Interviewer: What is the target, and where does the binder sit?

Designer: It is CheD 2, a probable chemoreceptor glutamine deamidase from Geobacter sulfurreducens. A 91-residue minibinder lays its strands against a site made largely of loops, along with the target's C-terminal tail. Every structure and binding outcome here is computed, and nothing is measured.

Interviewer: The target sequence is: MTARHPKLPHVYLKPGEFHFATKPTVVTTVLGSCVSVTMFDVFSRTAAICHALLPDGPRDDVFRYVDSSIIRMLEMFMSRGITPRQLQVKLFGGSDMLGATASRPGVGSRNVDIARQVLAAEGLEVAAADVGGTRGRKLFFYTHTGEVLLKRLNRTEADS

The starting binder is: MKKVDPKLKKEFDKAVDAVIEYLKRKGKPSRLVLSFFSPDVLYGAIMMEDEPDIYEVAVRKSGKVAVYIFSELLILNFKSLDELKKWAEEN

Predicted complex (target, then binder):
Amino acid sequence: MTARHPKLPHVYLKPGEFHFATKPTVVTTVLGSCVSVTMFDVFSRTAAICHALLPDGPRDDVFRYVDSSIIRMLEMFMSRGITPRQLQVKLFGGSDMLGATASRPGVGSRNVDIARQVLAAEGLEVAAADVGGTRGRKLFFYTHTGEVLLKRLNRTEADS
Amino acid sequence: MKKVDPKLKKEFDKAVDAVIEYLKRKGKPSRLVLSFFSPDVLYGAIMMEDEPDIYEVAVRKSGKVAVYIFSELLILNFKSLDELKKWAEEN
């Protein structure tokens, strides 16, 4: 247990999942090309995080997609009387694991682009971001403070 | 004009088919949901229909093929399409 964060319940977030927290929780997740968006309201100490795989798609599988994940999480806050202006928003992930470049974007960079586009369209400013590159990330999201701690991971490769 | 090389496109289609067939044999129906093409790399994302996982495929002009498995954070590198097919048959 670190002196910075006393022992809290842990939730591991898998691809296509989300977590909405009203009690202090540590949410952990590992990102390659997927993105996580965190949303935190300091007054209610209510938080949400997603782990989306693709930029957009059919709305009946909401949390697979970056665009619908952002919208659904925002709706959950608004249903509790929390306005978009109250939210601290952060964006993580979107690595190009197969070596895509800015001129040849893969899933990772496309996920980041749509996340920024949707957040901007909803009037949500990104308070912090750590996106892109060629390495995975492990996140520790502290739902009672909005803090995200991040560890870059070594690439795991197998040759044939 | 910077059009996609038809031979490279054919290699890409076969790589995608090999991955989809592999996943189908494992009981994991999937489909190509995103692709983009450049002169030196053809890229696709294959999404499983019944679980939240993706296999990314890149076929390079050199003939090399790479597959990235989201759920495992694992990159598989193949020297050729034939090596991908062999891996798919053996695993």
């Amino acid at each position: 247990m670190t002196a910075r964060h006393p022992k809290l319940p842990h939730v591991y977030l898998k691809p296509g999942e989300f977590h909405f927290a009203t009690k202090p929780t540590v949410v952990t997740t590992v990102l390659g090309s997927c993105v996580s968006v965190t949303m935190f309201d300091v007054f209610s100490r209510t938080a949400a995080i997603c782990h989306a795989l693709l930029p957009d798609g059919p709305r009946d599988d909401v949390f697979r997609y970056v665009d619908s994940s952002i919208i659904r999480m925002l709706e959950m806050f608004m249903s509790r009387g929390i306005t978009p202006r109250q939210l601290q928003v952060k964006l993580f992930g979107g690595s190009d694991m197969l070596g895509a470049t800015a001129s040849r974007p893969g899933v990772g960079s496309r996920n980041v682009d749509i996340a920024r586009q949707v957040l901007a369209a909803e009037g949500l400013e990104v308070a912090a971001a750590d996106v892109g590159g060629t390495r995975g990330r492990k996140l520790f999201f502290y739902t009672h403070t909005g803090e995200v701690l991040l560890k870059r991971l070594n690439r795991t490769e197998a040759d044939s | 004009m910077k059009k996609v090389d038809p031979k490279l496109k054919k290699e890409f289609d076969k790589a995608v088919d090999a991955v989809i067939e592999y996943l189908k044999r494992k009981g994991k129906p999937s489909r190509l949901v995103l692709s983009f093409f450049s002169p030196d790399v053809l890229y696709g994302a294959i999404m499983m229909e019944d679980e939240p996982d993706i296999y990314e495929v890149a076929v390079r002009k050199s003939g090399k093929v790479a597959v990235y498995i989201f759920s495992e954070l694992l990159i598989l590198n193949f020297k050729s399409l034939d090596e991908l097919k062999k891996w798919a048959e053996e695993n």

Each candidate is compared with the parent sequence, the best design so far. Is Tyr43Lys predicted to bind better or worse?

Designer: Binder Tyr43, on strand 2, lies against target Gly106 and Val107 and hydrogen-bonds to the Val107 backbone. The candidate is predicted to bind far better and becomes the parent sequence. Lysine forms a salt bridge with target Asp96 and a hydrogen bond to the Pro105 backbone. Its flexible, positively charged side chain probably suits these oxygen partners.

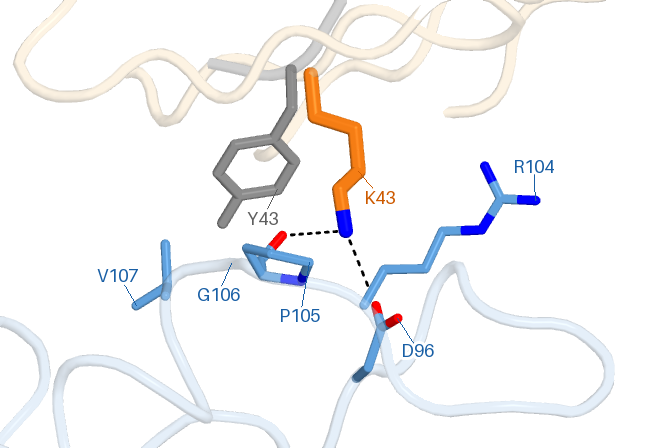
Tyr43Lys, with the old side chain gray, the new one orange, and target Asp96 and Arg104 through Val107 blue. Throughout, dashed lines are the polar contacts of just the one model drawn; the text goes by what most predictions agree on, which may be fewer bonds.

Interviewer: Any predicted binding penalty from Trp87Leu?

Designer: Binder Trp87, in helix 2, has no lasting contact with the target. No penalty is predicted, and no bonus either, so the parent stays. Leucine makes no stable contact either, which probably explains the indifference.

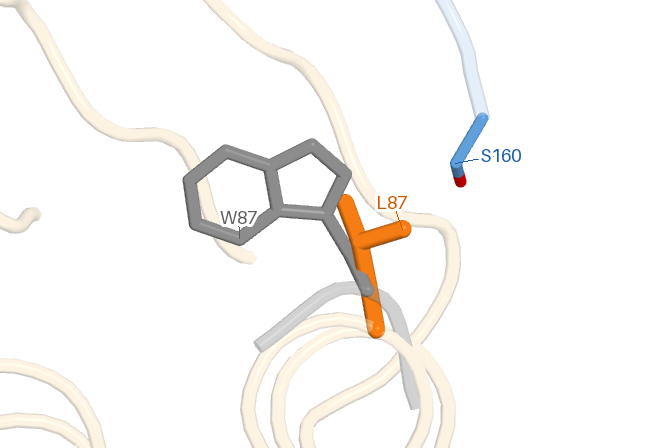
Trp87Leu, shown with target Ser160.

Interviewer: Is Glu56Ile expected to bind more tightly than the parent?

Designer: Binder Glu56, on strand 3, rests against target Leu98. The prediction is far weaker binding, so glutamate stays. No reliable placement emerges for this candidate, leaving no new contacts to interpret. The position may need a polar group despite its hydrophobic neighbor.

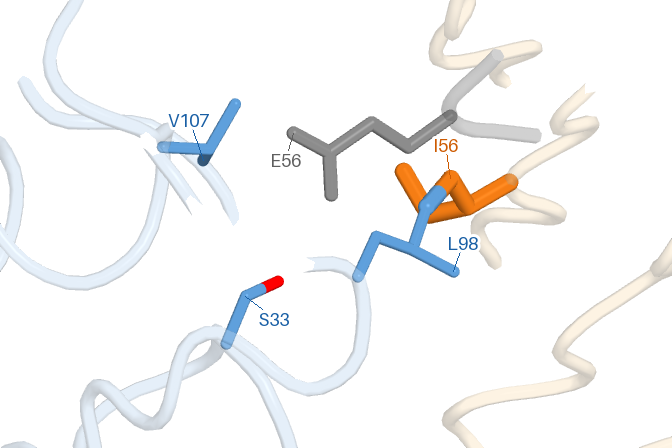
Glu56Ile, with target Ser33, Leu98 and Val107.

Interviewer: With Met48Tyr + Ile54Pro + Ile75Thr + Trp87Phe, would modelled binding suffer?

Designer: Binder Met48 hydrogen-bonds through its backbone to target Arg64, and binder Ile54 touches target Leu53 and Leu54. Binder Ile75 contacts target Met97, Leu98 and Glu157 and pairs backbones with Thr156 and Ala158, while binder Trp87 has no regular partner. Predicted binding suffers greatly, and the set is dropped. The binding arrangement is uncertain. Proline may disrupt strand 3 and threonine may weaken hydrophobic packing, but neither is isolated.

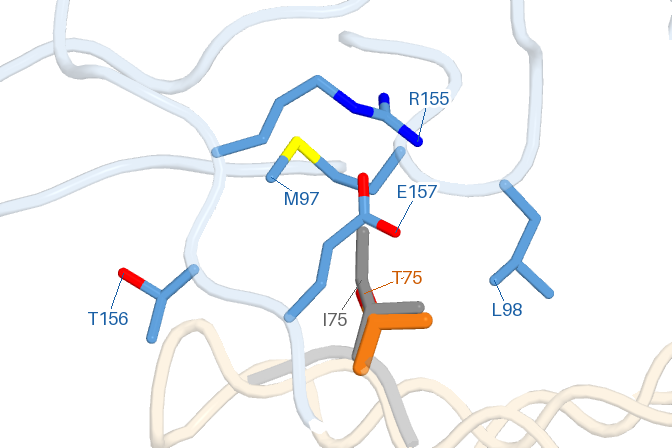
Ile75Thr laid onto the parent's pose, with target Met97, Leu98 and Arg155 through Glu157.

Interviewer: Is the prediction for Leu34Glu + Asp40Gly + Ile46Pro + Phe70Met better or worse?

Designer: Binder Leu34 touches target Pro55, and binder Asp40 forms a salt bridge with target Arg104. Binder Ile46 has no persistent partner, while Phe70, in a binder loop, meets target Ser33, Cys34 and Val107. The candidate is predicted to be far worse and is discarded. It has no dependable bound position. Proline removes a backbone hydrogen-bond donor from strand 2, a plausible cause, though any of the changes could contribute.

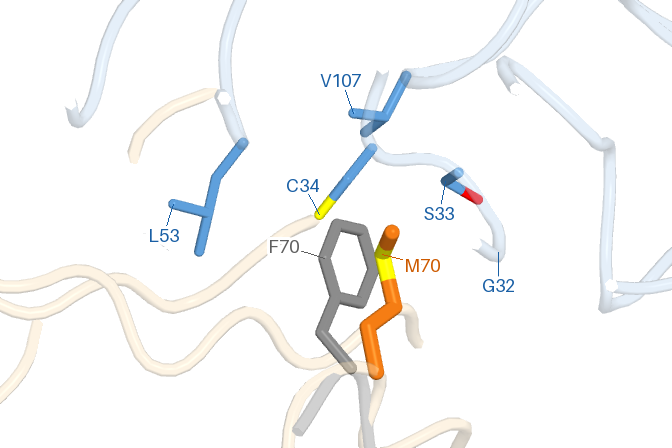
Phe70Met laid onto the parent's pose, with target Gly32, Ser33, Cys34, Leu53 and Val107.

Interviewer: Is there a computed penalty for Val41Ile?

Designer: Binder Val41, on strand 2, only grazes target Arg104. The prediction is a bonus, and Ile41 joins the parent sequence. Isoleucine brushes target Leu98 as well as Arg104. Its extra carbon may fill a small gap, though such light contacts are thin evidence.

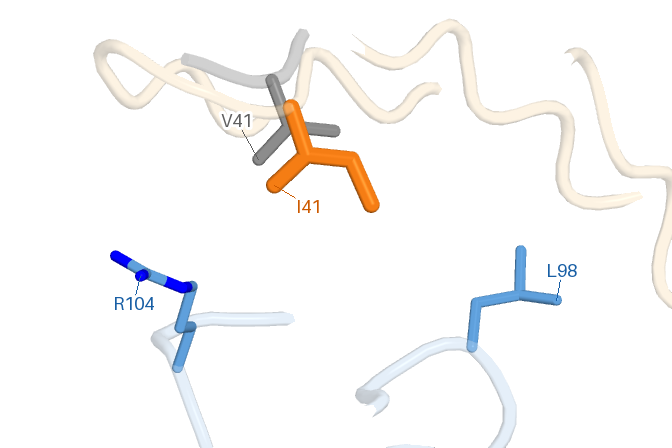
Val41Ile, with target Leu98 and Arg104.

Interviewer: Does Leu76Ile tighten predicted binding?

Designer: Binder Leu76, on strand 5, has a marginal contact with target Ala158. Modelled binding is about as tight as before, so leucine stays. Isoleucine skims target Ala158 and Ser160, probably too lightly for its shape to matter.

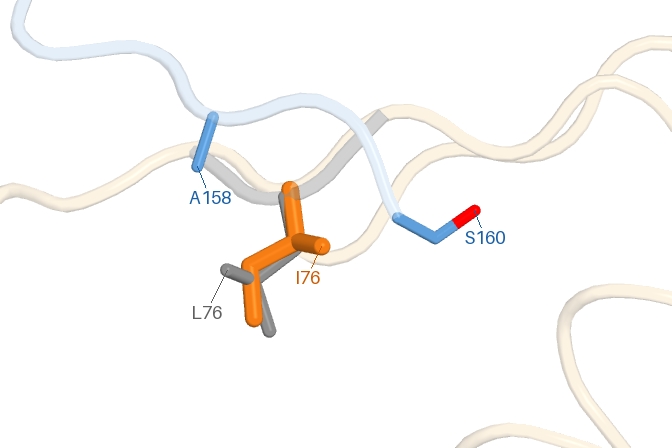
Leu76Ile, with target Ala158 and Ser160.

Interviewer: If Tyr68Arg were made, would predicted binding suffer?

Designer: Binder Tyr68, on strand 4, lies against target Met97 and Leu98 and hydrogen-bonds to the Ser33 backbone. Binding is expected to suffer badly, so tyrosine stays. The candidate cannot be placed with confidence. A charge may be poorly tolerated beside those hydrophobic residues.

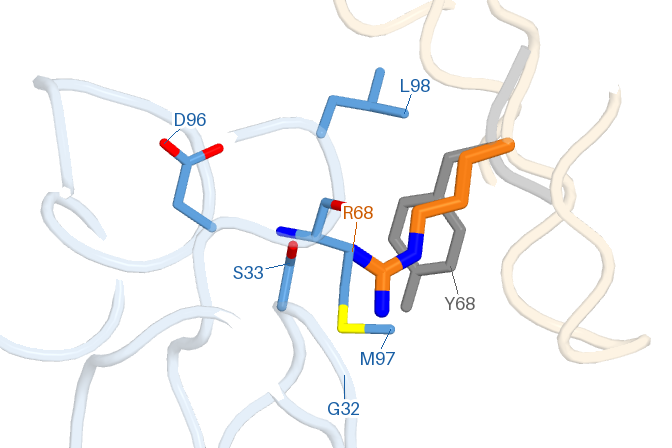
Tyr68Arg laid onto the parent's pose, with target Ser33, Asp96, Met97 and Leu98.

Interviewer: Is Met48Phe + Asp53Glu + Ala66Val + Phe70Gln expected to be better or worse than the parent?

Designer: Binder Met48 has its backbone bond to target Arg64. Binder Asp53 and Ala66 just reach target Leu53 and Leu98, respectively, and binder Phe70 meets target Ser33, Cys34 and Val107. Predicted binding is better, and all four changes carry forward.

Phe48 and Glu53 keep the old contacts, Val66 sits more fully against target Leu98, and Gln70 touches target Pro15 and Cys34. Binder Glu56 gains a hydrogen bond to target Ser33, while binder Arg60 and Tyr68 lose theirs to the target backbone. Better packing around Leu98 may help, but no single change can take the credit.

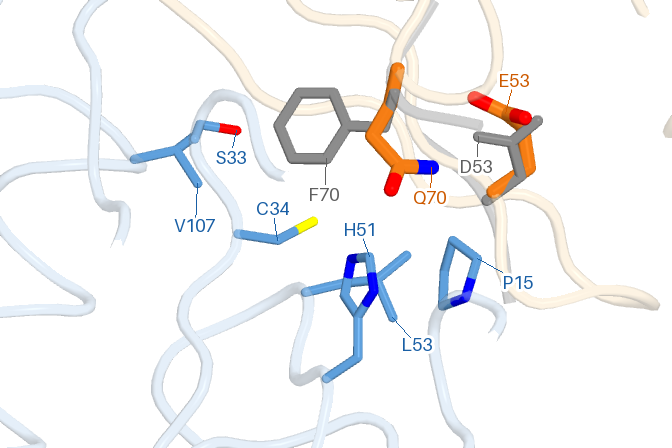
Phe70Gln and Asp53Glu, with target Pro15, Ser33, Cys34, His51, Leu53 and Val107.

Interviewer: Any modelled penalty from Tyr68Gln?

Designer: Binder Tyr68 now rests on target Met97. A penalty is predicted, so the parent stands. Glutamine still reaches Met97, while contacts shift elsewhere: binder Gln70 gains hydrogen bonds to target Ser33 but leaves Pro15. Together with the arginine result, this suggests that tyrosine's ring fits better than a flexible polar chain.

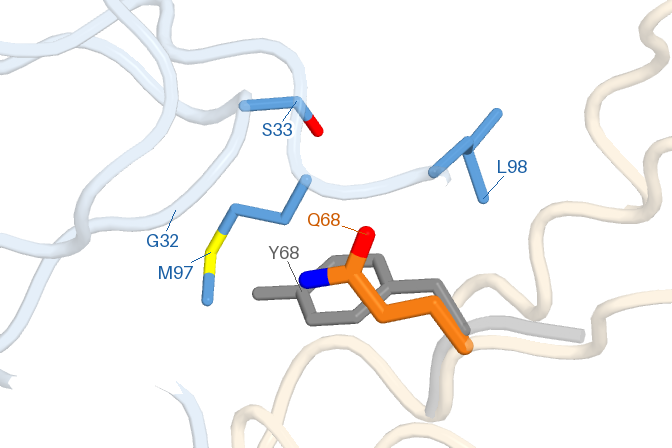
Tyr68Gln, with target Gly32, Ser33, Met97 and Leu98.

Interviewer: Is Val33Leu predicted to bind more tightly?

Designer: Binder Val33, on strand 1, touches target Leu54. The candidate is computed to bind less tightly and is dropped. Leucine keeps that contact, but binder Ser38, Asp40 and Ile41 lose their hold on target Arg104, while binder Lys43 gains hydrogen bonds to target Ser103. The longer side chain may nudge the sheet out of position.

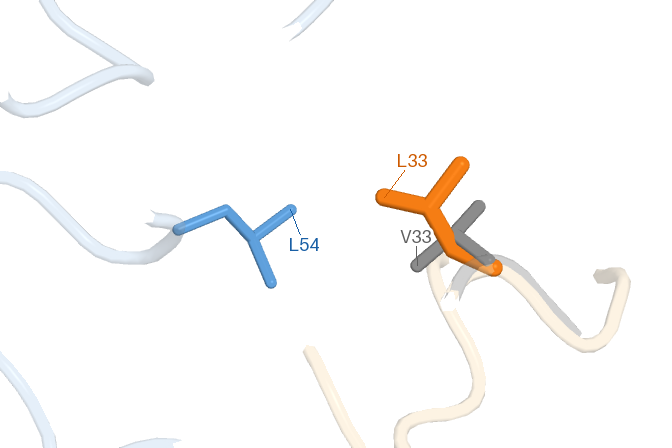
Val33Leu, with target Leu54.

Interviewer: Would computed binding suffer with Phe36His?

Designer: Binder Phe36, also on strand 1, covers target Pro105, Gly106, Val107 and Arg110. Predicted binding does suffer, so phenylalanine stays. Histidine retains these partners except Val107. A smaller, more polar ring probably covers this patch less well.

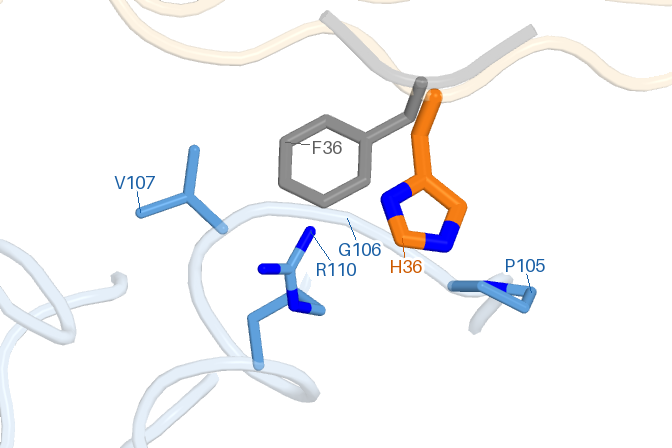
Phe36His, with target Pro105, Gly106, Val107 and Arg110.

Interviewer: Is Glu49Gln + Glu56Ser + Tyr68Phe + Gln70Lys predicted to bind better or worse?

Designer: Binder Glu49 grazes target Arg64. Binder Glu56 hydrogen-bonds to target Ser33 and touches Leu98 and Val107. Binder Tyr68 meets target Met97, and binder Gln70 meets target Pro15 and Cys34. The prediction is far worse, and nothing is kept. No trustworthy complex emerges. Losing Glu56 is a suspect, given the isoleucine result, but the changes cannot be separated.

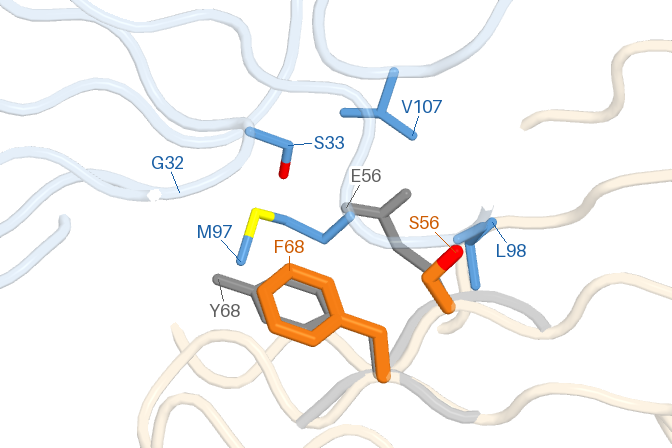
Tyr68Phe and Glu56Ser laid onto the parent's pose, with target Ser33, Met97, Leu98 and Val107.

Interviewer: Is Asn77Arg expected to carry a penalty?

Designer: Binder Asn77, on strand 5, hydrogen-bonds to target Glu157 and Asp159 and pairs backbones with Ala158 and Ser160. There is a predicted penalty, so asparagine stays. Arginine forms a salt bridge with Glu157 and has a backbone bond to Ser160, but loses the backbone pairing and approaches the target's positive Arg155. Those costs probably outweigh the salt bridge.

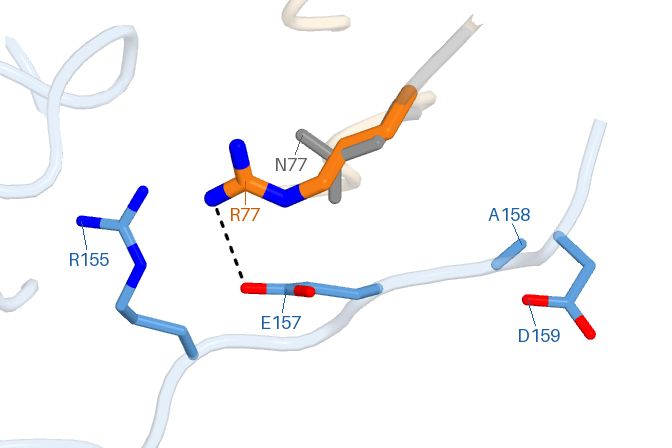
Asn77Arg, with target Arg155, Glu157, Ala158 and Asp159.

Interviewer: Is predicted binding tighter with Ala58Ile?

Designer: Binder Ala58, on strand 3, sits against target Leu98. Modelled binding is far weaker, so alanine stays. Isoleucine still touches Leu98, but binder Lys43 and Glu56 no longer do. The added bulk seems to hold that leucine away from its other partners.

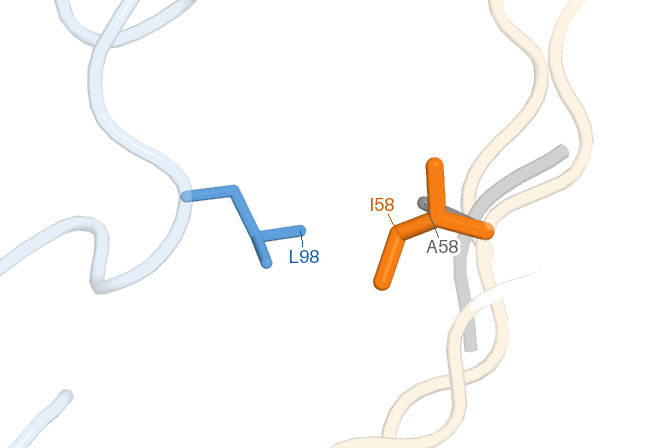
Ala58Ile, with target Leu98.

Interviewer: If Asp40Gln were made, would modelled binding suffer?

Designer: Asp40, in a binder loop, makes the salt bridge with target Arg104. Binding is predicted to hold steady, and the parent is unchanged. Glutamine loses the bridge and finds no lasting partner. The bridge may be worth little, or new hydrogen bonds from binder Lys43 to target Ser103 may compensate.

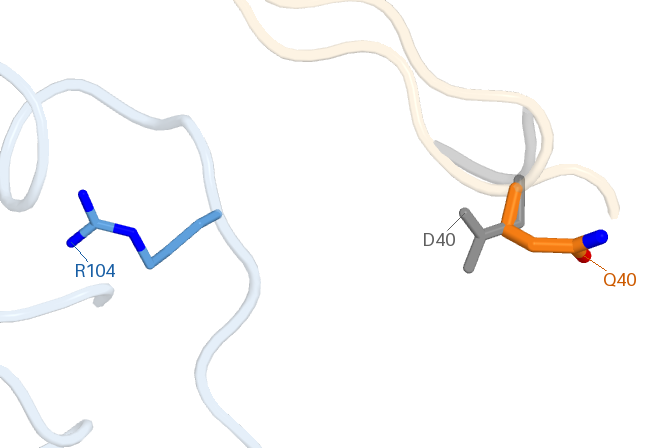
Asp40Gln, with target Arg104.

Interviewer: Would Ala58Trp be expected to bind better or worse?

Designer: Binder Ala58 offers target Leu98 just a methyl group. The candidate is predicted to bind far worse and is set aside. Tryptophan reaches target Met97 as well as Leu98, but binder Lys43 and Glu56 again lose Leu98. Both replacements point to limited room here.

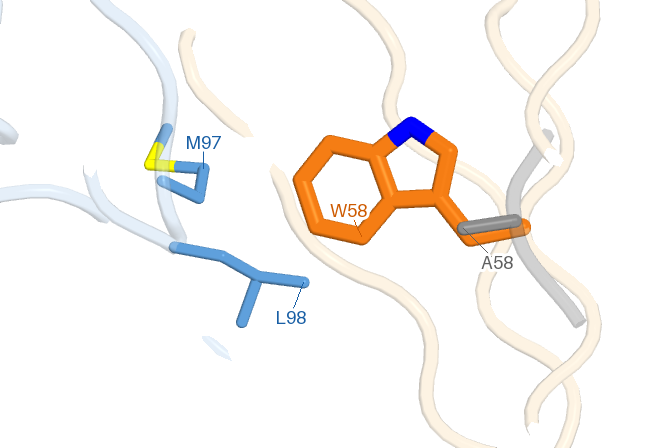
Ala58Trp, with target Met97 and Leu98.

Interviewer: Which design is best overall?

Designer: It carries Val41Ile + Tyr43Lys + Met48Phe + Asp53Glu + Ala66Val + Phe70Gln. It is predicted to bind far better than the start, with a confidently modelled interface.

Its sequence is: MKKVDPKLKKEFDKAVDAVIEYLKRKGKPSRLVLSFFSPDILKGAIMFEDEPEIYEVAVRKSGKVVVYIQSELLILNFKSLDELKKWAEEN

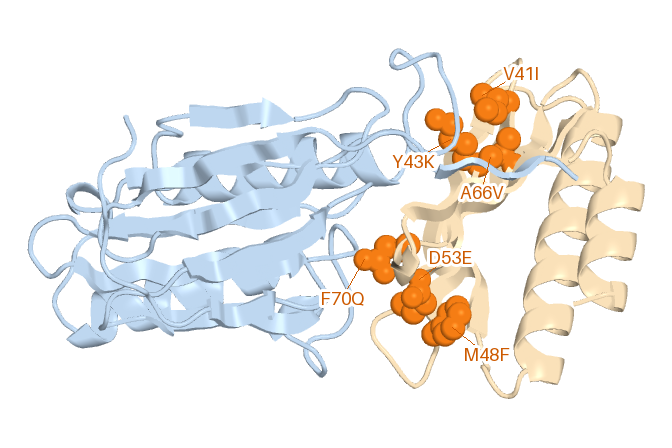
The final complex, with the target pale blue, the binder pale orange, and side chains that differ from the start as orange spheres.

Interviewer: So what does this target want from a binder?

Designer: The predictions most clearly favor lysine at binder position 43, facing target Asp96 and the Pro105 backbone. Around target Met97 and Leu98, they favor a close fit from the binder: small Ala58, aromatic Tyr68 and hydrophobic Ile41. Binder Glu56 reaches target Ser33, binder Phe36 covers the patch around target Val107, and compact binder Val33 suits target Leu54. Binder Val66 and Gln70 are supported only as part of a group. Along the target's tail, the predictions favor keeping the backbone pairing of binder Ile75 and Asn77.

In the binder, they argue against bulk at 58, leucine at 33, histidine at 36, isoleucine at 56, flexible polar chains at 68, arginine at 77 and, less certainly, proline within the strands.